# Refining a nanobody against bacteriohemerythrin

A lone tryptophan near the N terminus marked one end of the site on this bacteriohemerythrin from Bacillota. Beyond it lay two helices, mixing acidic and hydrophobic side chains, and the loop between them.

Target sequence: MLFKWKDEFNTGIDEIDLQHRKLFELGSEIYVLATLKDGLDHYDEIIKILDELKNYAVYHFDFEEKYMSSKNFSYLDEHKKLHSAFIDKISSIESKDVDDKQKTVLLQLLDFTANWIGNHILKEDFKYKDL

Starting nanobody: EVQLVESGGGVVQPGGSLRLSCAASGFTSNIFARYWYRQAAGIERELIASIMLSGFTNYVDSVKGRFTISRDNSENTMYLQMNSLRAEDTGLYYCAAVVLISFLEHEQYWGQGTLVTVSS

A model of the two together, with the target as the first chain:
Amino acid sequence: MLFKWKDEFNTGIDEIDLQHRKLFELGSEIYVLATLKDGLDHYDEIIKILDELKNYAVYHFDFEEKYMSSKNFSYLDEHKKLHSAFIDKISSIESKDVDDKQKTVLLQLLDFTANWIGNHILKEDFKYKDL
Amino acid sequence: EVQLVESGGGVVQPGGSLRLSCAASGFTSNIFARYWYRQAAGIERELIASIMLSGFTNYVDSVKGRFTISRDNSENTMYLQMNSLRAEDTGLYYCAAVVLISFLEHEQYWGQGTLVTVSS
């Protein structure tokens, strides 16, 4: 298992915690679709949800950065750089690069995304949770 | 307790129609995938249609254009509209559901089946 939601991910900021859960939910949906043994081709649905994940990450990071700005968080600029790097990484994977013949790219992206989000929450987002 | 209950099976003439229902109860989260399977006597259970939480549907070739899967989330019920029925459509029809129980983990649940008989 890559990882699962843990109570230690909760920052105590309700809206941020809901958005973090949503990111994990979208990633989990793609993983389950890619690994289902129902004999069906789920490529079109996977691509749709992958686009939803990318868009939601942008929305979430914008929300989070505005929250940090409203609290005069001193490491906001560093935090923004981490967000931009993540968006650049996941956006570099084109939908045509994730076809039904090469699921390896998709599963590698999901592994990267899962580990990045979990580590980012615990290491970086917790710096602003008590402001 | 999680349950799936099929209904709507019966006897119908070739060329006729039936609508099957699958009522879901006891689920604490959204059902991620819903399926219809059928099993003719002496044959393995076969998947015939699916509808995902996103709304995407899939059908096996033998039922494309004749069967339509749909859902009503307000009643947590799935349907299979079966038109232009043929003798080979005779069998037990099962609904199944996949639920995410945690991130990256899922479970599949089955109903008891409803019998469809297509005969003159």

All structures and binding effects here were computed and would need testing at the bench. Residues are numbered sequentially along each chain, without an antibody scheme. Each mutant was made from, and compared with, the best design so far.

## 1. H106Y

The binder's His106, in CDR3, grazed target Val32 and Leu36. Swapping it for tyrosine left predicted affinity about the same. The larger ring packed against both residues without evident benefit and was not kept.

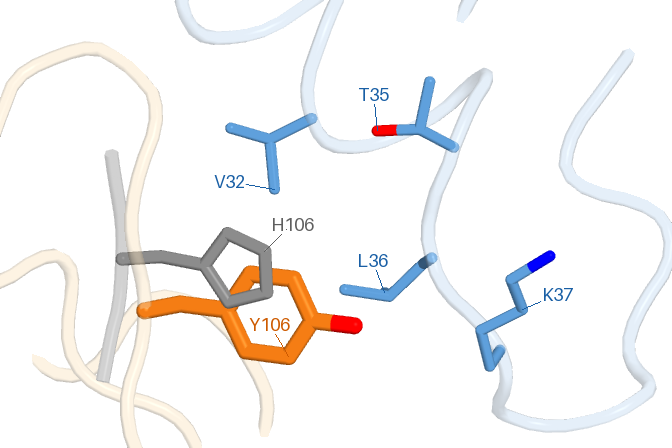
H106Y near target Val32 and Leu36, with the old side chain gray, the new one orange and target residues blue. The close-ups each come from a single predicted structure, whose polar contacts are dashed; the text counts only contacts that most of the models share.

## 2. M52Y, E105M and H106Y

Met52 in CDR2 rested against target His42 and Glu45, while Glu105 brushed target Met1 and His106 brushed Val32 and Leu36. The triple mutant was predicted to bind more weakly and could not be placed reliably. Since H106Y alone was neutral, the other swaps were likelier causes.

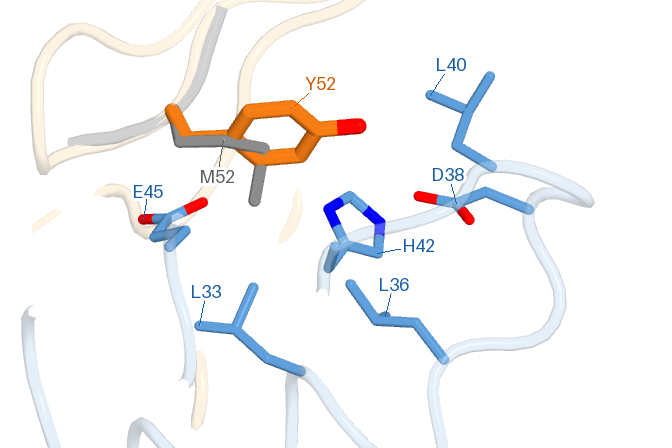
M52Y, overlaid on the earlier pose, near target His42 and Glu45.

## 3. N58V, F103Y and E105N

The binder's Asn58 touched target Leu40, Phe103 lay against target Lys4, Trp5, Phe24, Glu25 and Ser28, and Glu105 skimmed Met1. Together, the swaps gave a predicted loss. The pose was uncertain, and no single swap could be blamed.

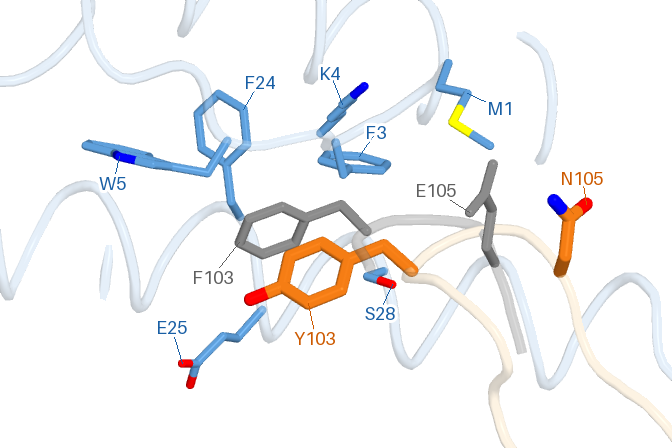
F103Y and E105N near target Met1, Trp5, Phe24 and Ser28.

## 4. S54V

Ser54 in CDR2 formed a hydrogen bond to target Glu45. With valine there, predicted affinity decreased. No dependable pose emerged, but losing the hydroxyl beside an acidic residue plausibly contributed.

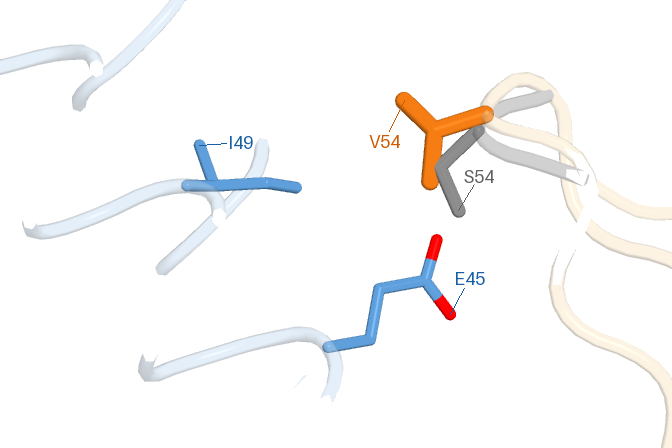
S54V beside target Glu45 and Ile49.

## 5. S50D

Ser50 in CDR2 scarcely reached target Leu40. The aspartate mutant was a poorer predicted binder. Its placement was unresolved, although an added charge may have been hard to accommodate against the target's loop.

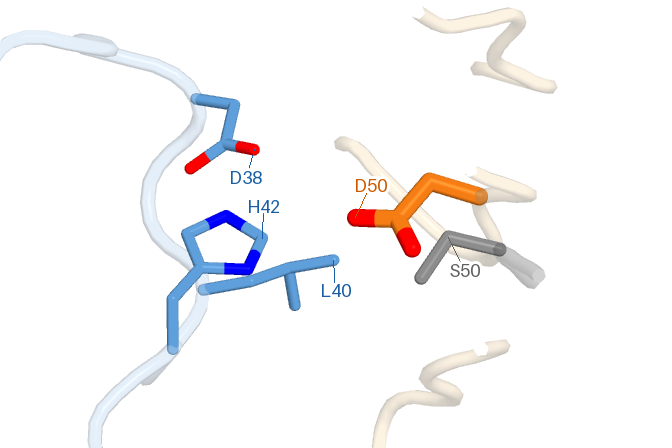
S50D near target Asp38, Leu40 and His42.

## 6. M52N

This swap changed only the binder's Met52, which lay on target His42 and Glu45. Predicted binding weakened, and the modelled pose was unreliable. A shorter, polar side chain probably could not replace methionine's packing.

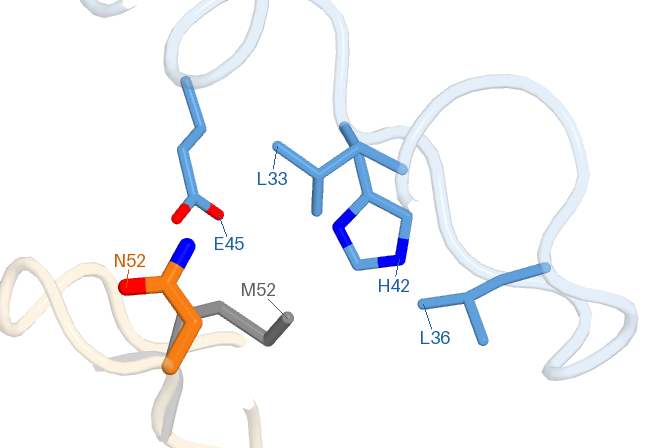
M52N, superimposed on the earlier pose, near target His42 and Glu45.

## 7. S54R

Arginine replaced the binder's Ser54, the hydrogen-bond partner of target Glu45. This mutant was predicted to bind more tightly and became the best design so far. Arg54 formed salt bridges with target Glu29 and Glu52 and packed against Ile49. Its reach and positive charge apparently outweighed two losses in CDR3: Phe103's contact with target Phe24 and Leu104's backbone hydrogen bond to target Ser28.

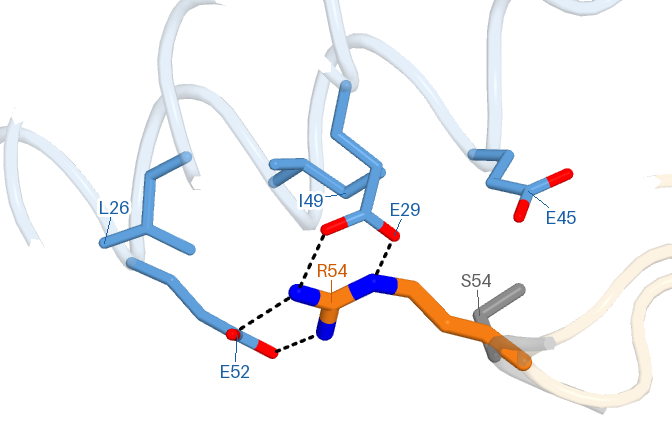
S54R among target Glu29, Glu45, Ile49 and Glu52.

## 8. S50K

Lysine took the place of binder Ser50, at the fringe of target Leu40. A large predicted loss followed, with no trustworthy pose. Both charges had now fared poorly here, suggesting that the position preferred something small and neutral.

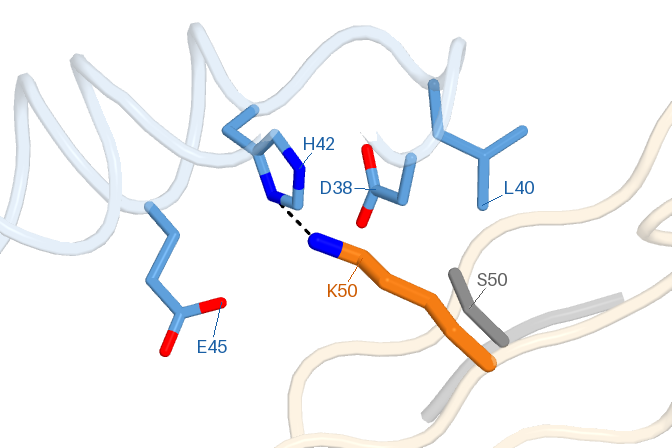
S50K near target Asp38, Leu40, His42 and Glu45.

## 9. F103L

Phe103 in CDR3 now touched target Trp5 and Ser28, with a backbone hydrogen bond to the latter. Leucine increased predicted affinity and was carried forward. It preserved that bond and packed against target Phe3, Glu25 and Ser28, perhaps fitting more easily than a rigid ring.

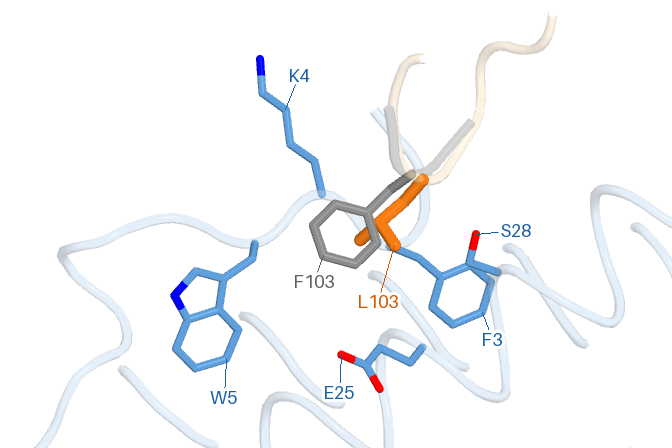
F103L among target Phe3, Trp5, Glu25 and Ser28.

## 10. N58K

Asn58 in CDR2 leaned on target Leu40. Lysine made no appreciable difference to predicted binding, so the design stayed as it was. The new residue added a hydrogen bond to the backbone of target Asp41, but such bonds may gain little when they merely replace bonds to water.

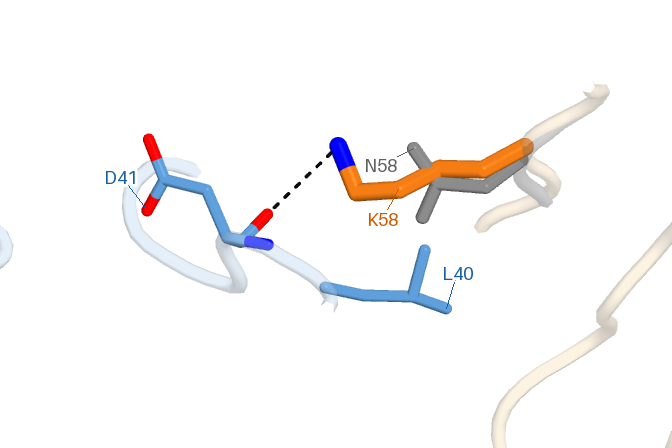
N58K beside target Leu40 and Asp41.

## 11. A33G, L103P and L104E

The binder's Ala33 had no persistent target contact. Leu103 touched target Phe3, Glu25 and Ser28, and Leu104 touched Met1, Leu2 and Tyr31. The combination was a poorer predicted binder. Gly33 remained out of contact, Glu104 hydrogen-bonded to the backbone of target Met1, and Pro103 lost the backbone bond to Ser28. Proline's constrained backbone or glycine's flexibility might have been responsible, but neither was tested alone.

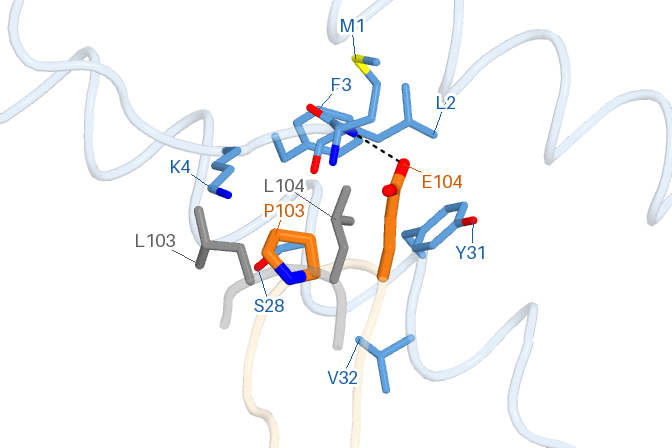
L103P and L104E near target Met1, Phe3, Ser28 and Tyr31.

## 12. N58K, S102G and L104E

Before these swaps, binder Asn58 met target Leu40, Ser102 had no regular partner, and Leu104 lay against target Met1, Leu2 and Tyr31. The result was a predicted gain, and all three were kept.

Lys58 again bonded to the backbone of target Asp41. Glu104 hydrogen-bonded to the backbones of target Leu2 and Phe3 and packed more broadly. Nearby, binder Glu105 settled on target Met1, while Leu103 stopped packing against Ser28. Glycine may have helped CDR3 adjust, although the credit could not be divided.

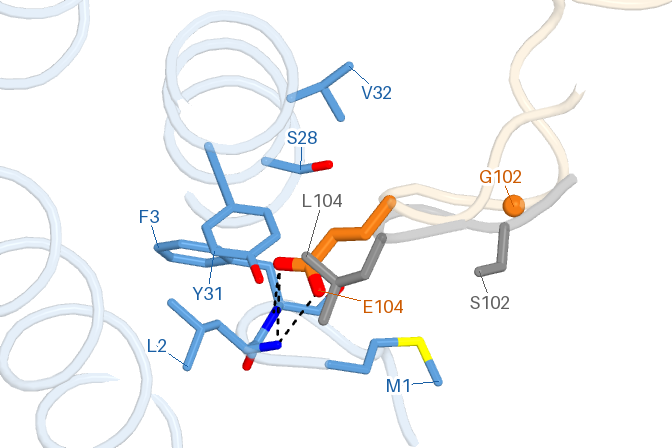
L104E and S102G near target Met1, Leu2, Phe3 and Tyr31.

## 13. F32Y, F56L and K58R

Phe32 in CDR1 covered target Glu29, Val32, Leu33 and Leu36. In CDR2, Phe56 met target Asp44, Glu45 and Lys48, and Lys58 engaged Leu40 and Asp41. Predicted affinity held roughly level, and the swaps were not retained.

Arg58 preserved lysine's contacts, Tyr32 traded target Leu33 and Leu36 for Ser28, and Leu56 reached only Glu45. Binder Glu104 lost its bonds to the target backbone. New contacts, including a hydrogen bond from binder His106 to target Thr35, may have compensated.

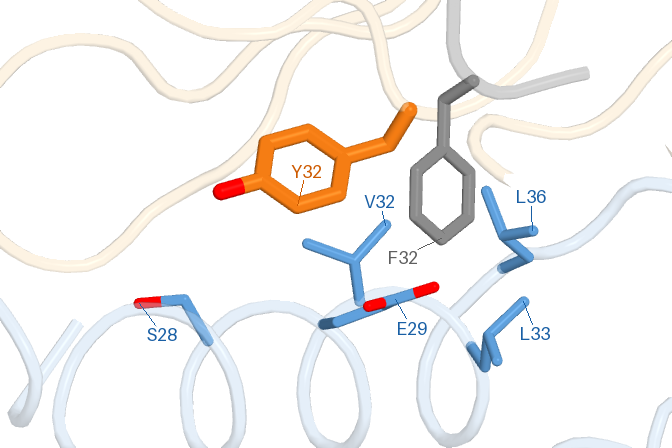
F32Y near target Ser28, Glu29, Val32, Leu33 and Leu36.

## 14. S50F, K58I and E105V

Binder Ser50 grazed target Leu40, Lys58 touched Leu40 and bonded to Asp41, and Glu105 rested on Met1. This mutant was predicted to bind far more weakly. Phe50 packed against target Leu40 and His42, while binder Met52 exchanged His42 and Glu45 for Leu33. Ile58 lacked the hydrogen bond, and Val105 had no lasting contact. The ring may have displaced Met52, though its effect was not isolated.

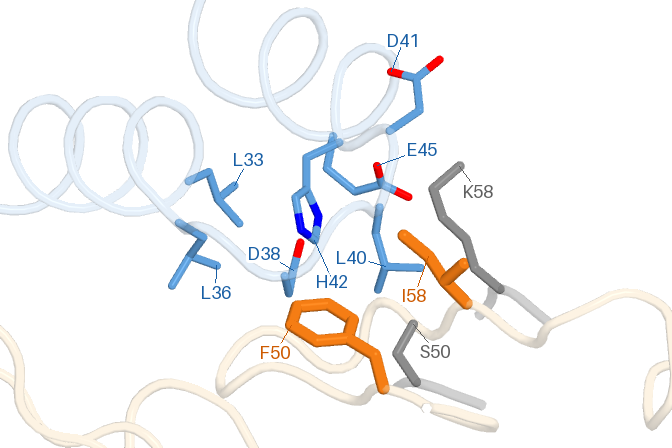
K58I and S50F near target Leu40, Asp41 and His42.

## 15. Y35R and F56R

The binder's Tyr35 hydrogen-bonded to target Asp38, and Phe56 lay across target Asp44, Glu45 and Lys48. With arginine at both positions, predicted affinity decreased sharply. No reliable pose was available to explain why, but positive charge near acidic residues seemed insufficient to replace this aromatic pair.

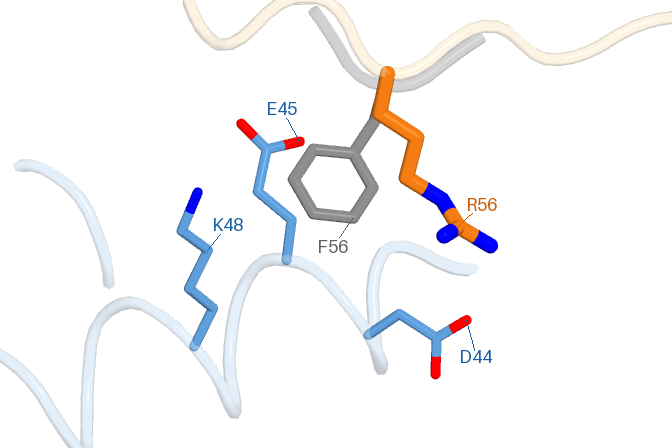
F56R, overlaid on the earlier pose, near target Asp44, Glu45 and Lys48.

## 16. L53R and E104I

Leu53 in CDR2 lightly touched target Glu29 and Glu45, while binder Glu104 bonded to the backbones of target Leu2 and Phe3. The double mutant was a better predicted binder and became the best design so far. Arg53 formed a salt bridge with target Glu29. Ile104 gave up the hydrogen bonds and packed against target Leu2, Phe3, Ser28, Tyr31 and Val32. Charge pairing, hydrophobic burial or both could have explained the gain.

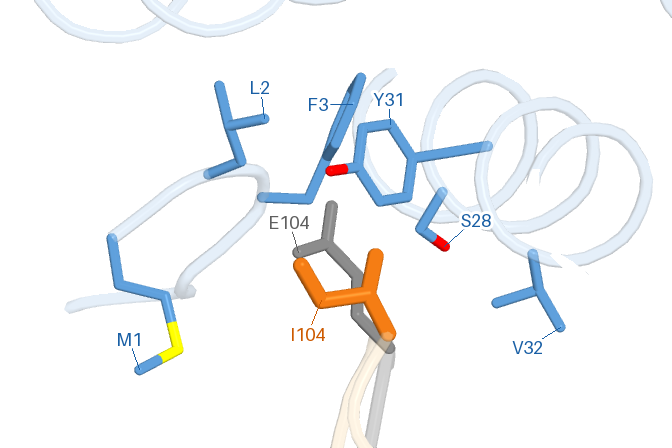
E104I among target Leu2, Phe3, Ser28, Tyr31 and Val32.

## 17. R54Y

The binder's Arg54 formed salt bridges with target Glu29 and Glu52 and touched Glu45 and Ile49. Tyrosine brought a large predicted loss. It hydrogen-bonded to Glu29 and, through its backbone, to Glu45, and packed against Glu45, Lys48 and Ile49. These neutral interactions apparently could not make up for the salt bridges.

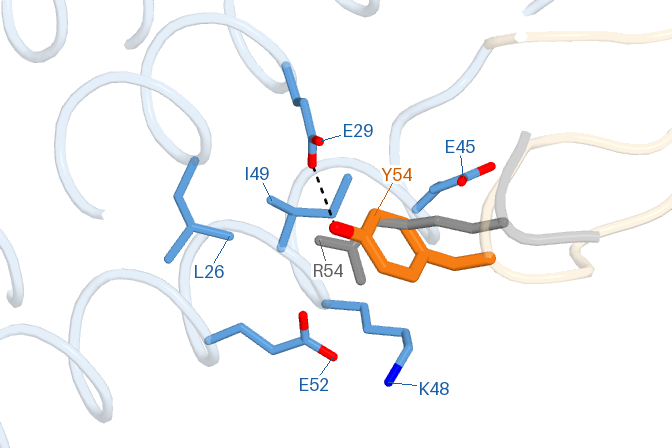
R54Y among target Glu29, Glu45, Lys48, Ile49 and Glu52.

## The resulting design

Mutant 16 was the best overall and a far better predicted binder than the starting nanobody. It carried L53R, S54R, N58K, S102G, F103L and L104I.

Final sequence: EVQLVESGGGVVQPGGSLRLSCAASGFTSNIFARYWYRQAAGIERELIASIMRRGFTKYVDSVKGRFTISRDNSENTMYLQMNSLRAEDTGLYYCAAVVLIGLIEHEQYWGQGTLVTVSS

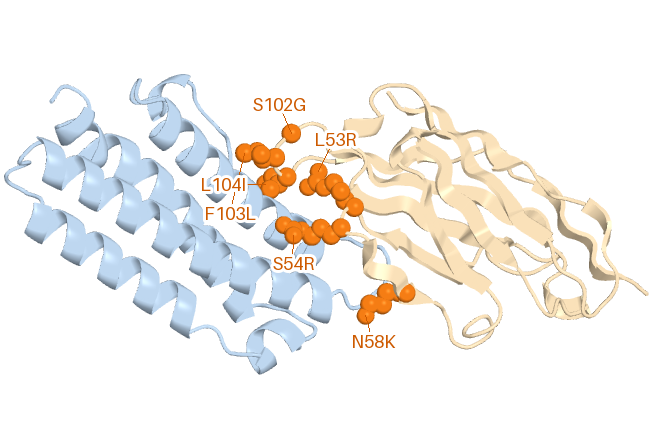
The final complex, with the target pale blue, the binder pale orange and side chains that differ from the start as orange spheres.

## What the target asked of a binder

The predictions favored long, positive side chains facing the target's helical glutamates. The clearest case was binder Arg54, paired with Glu29 and Glu52; Arg53 also reached Glu29 but was never tested alone. In CDR3, they favored aliphatic residues against the target's N-terminal loop and adjoining helix: leucine at 103 and, as part of a double swap, isoleucine at 104.

The modelled interface also rested on binder Phe32 over target Val32, Leu33 and Leu36, Tyr35 bonded to Asp38, Met52 against His42 and Glu45, and Phe56 across Asp44, Glu45 and Lys48. The predictions disfavored charge, and possibly bulk, at binder position 50, asparagine at 52, valine or tyrosine at 54, and arginines at 35 and 56 together. Even on this acidic surface, positive charge appeared most useful where it could reach a carboxylate without sacrificing existing packing.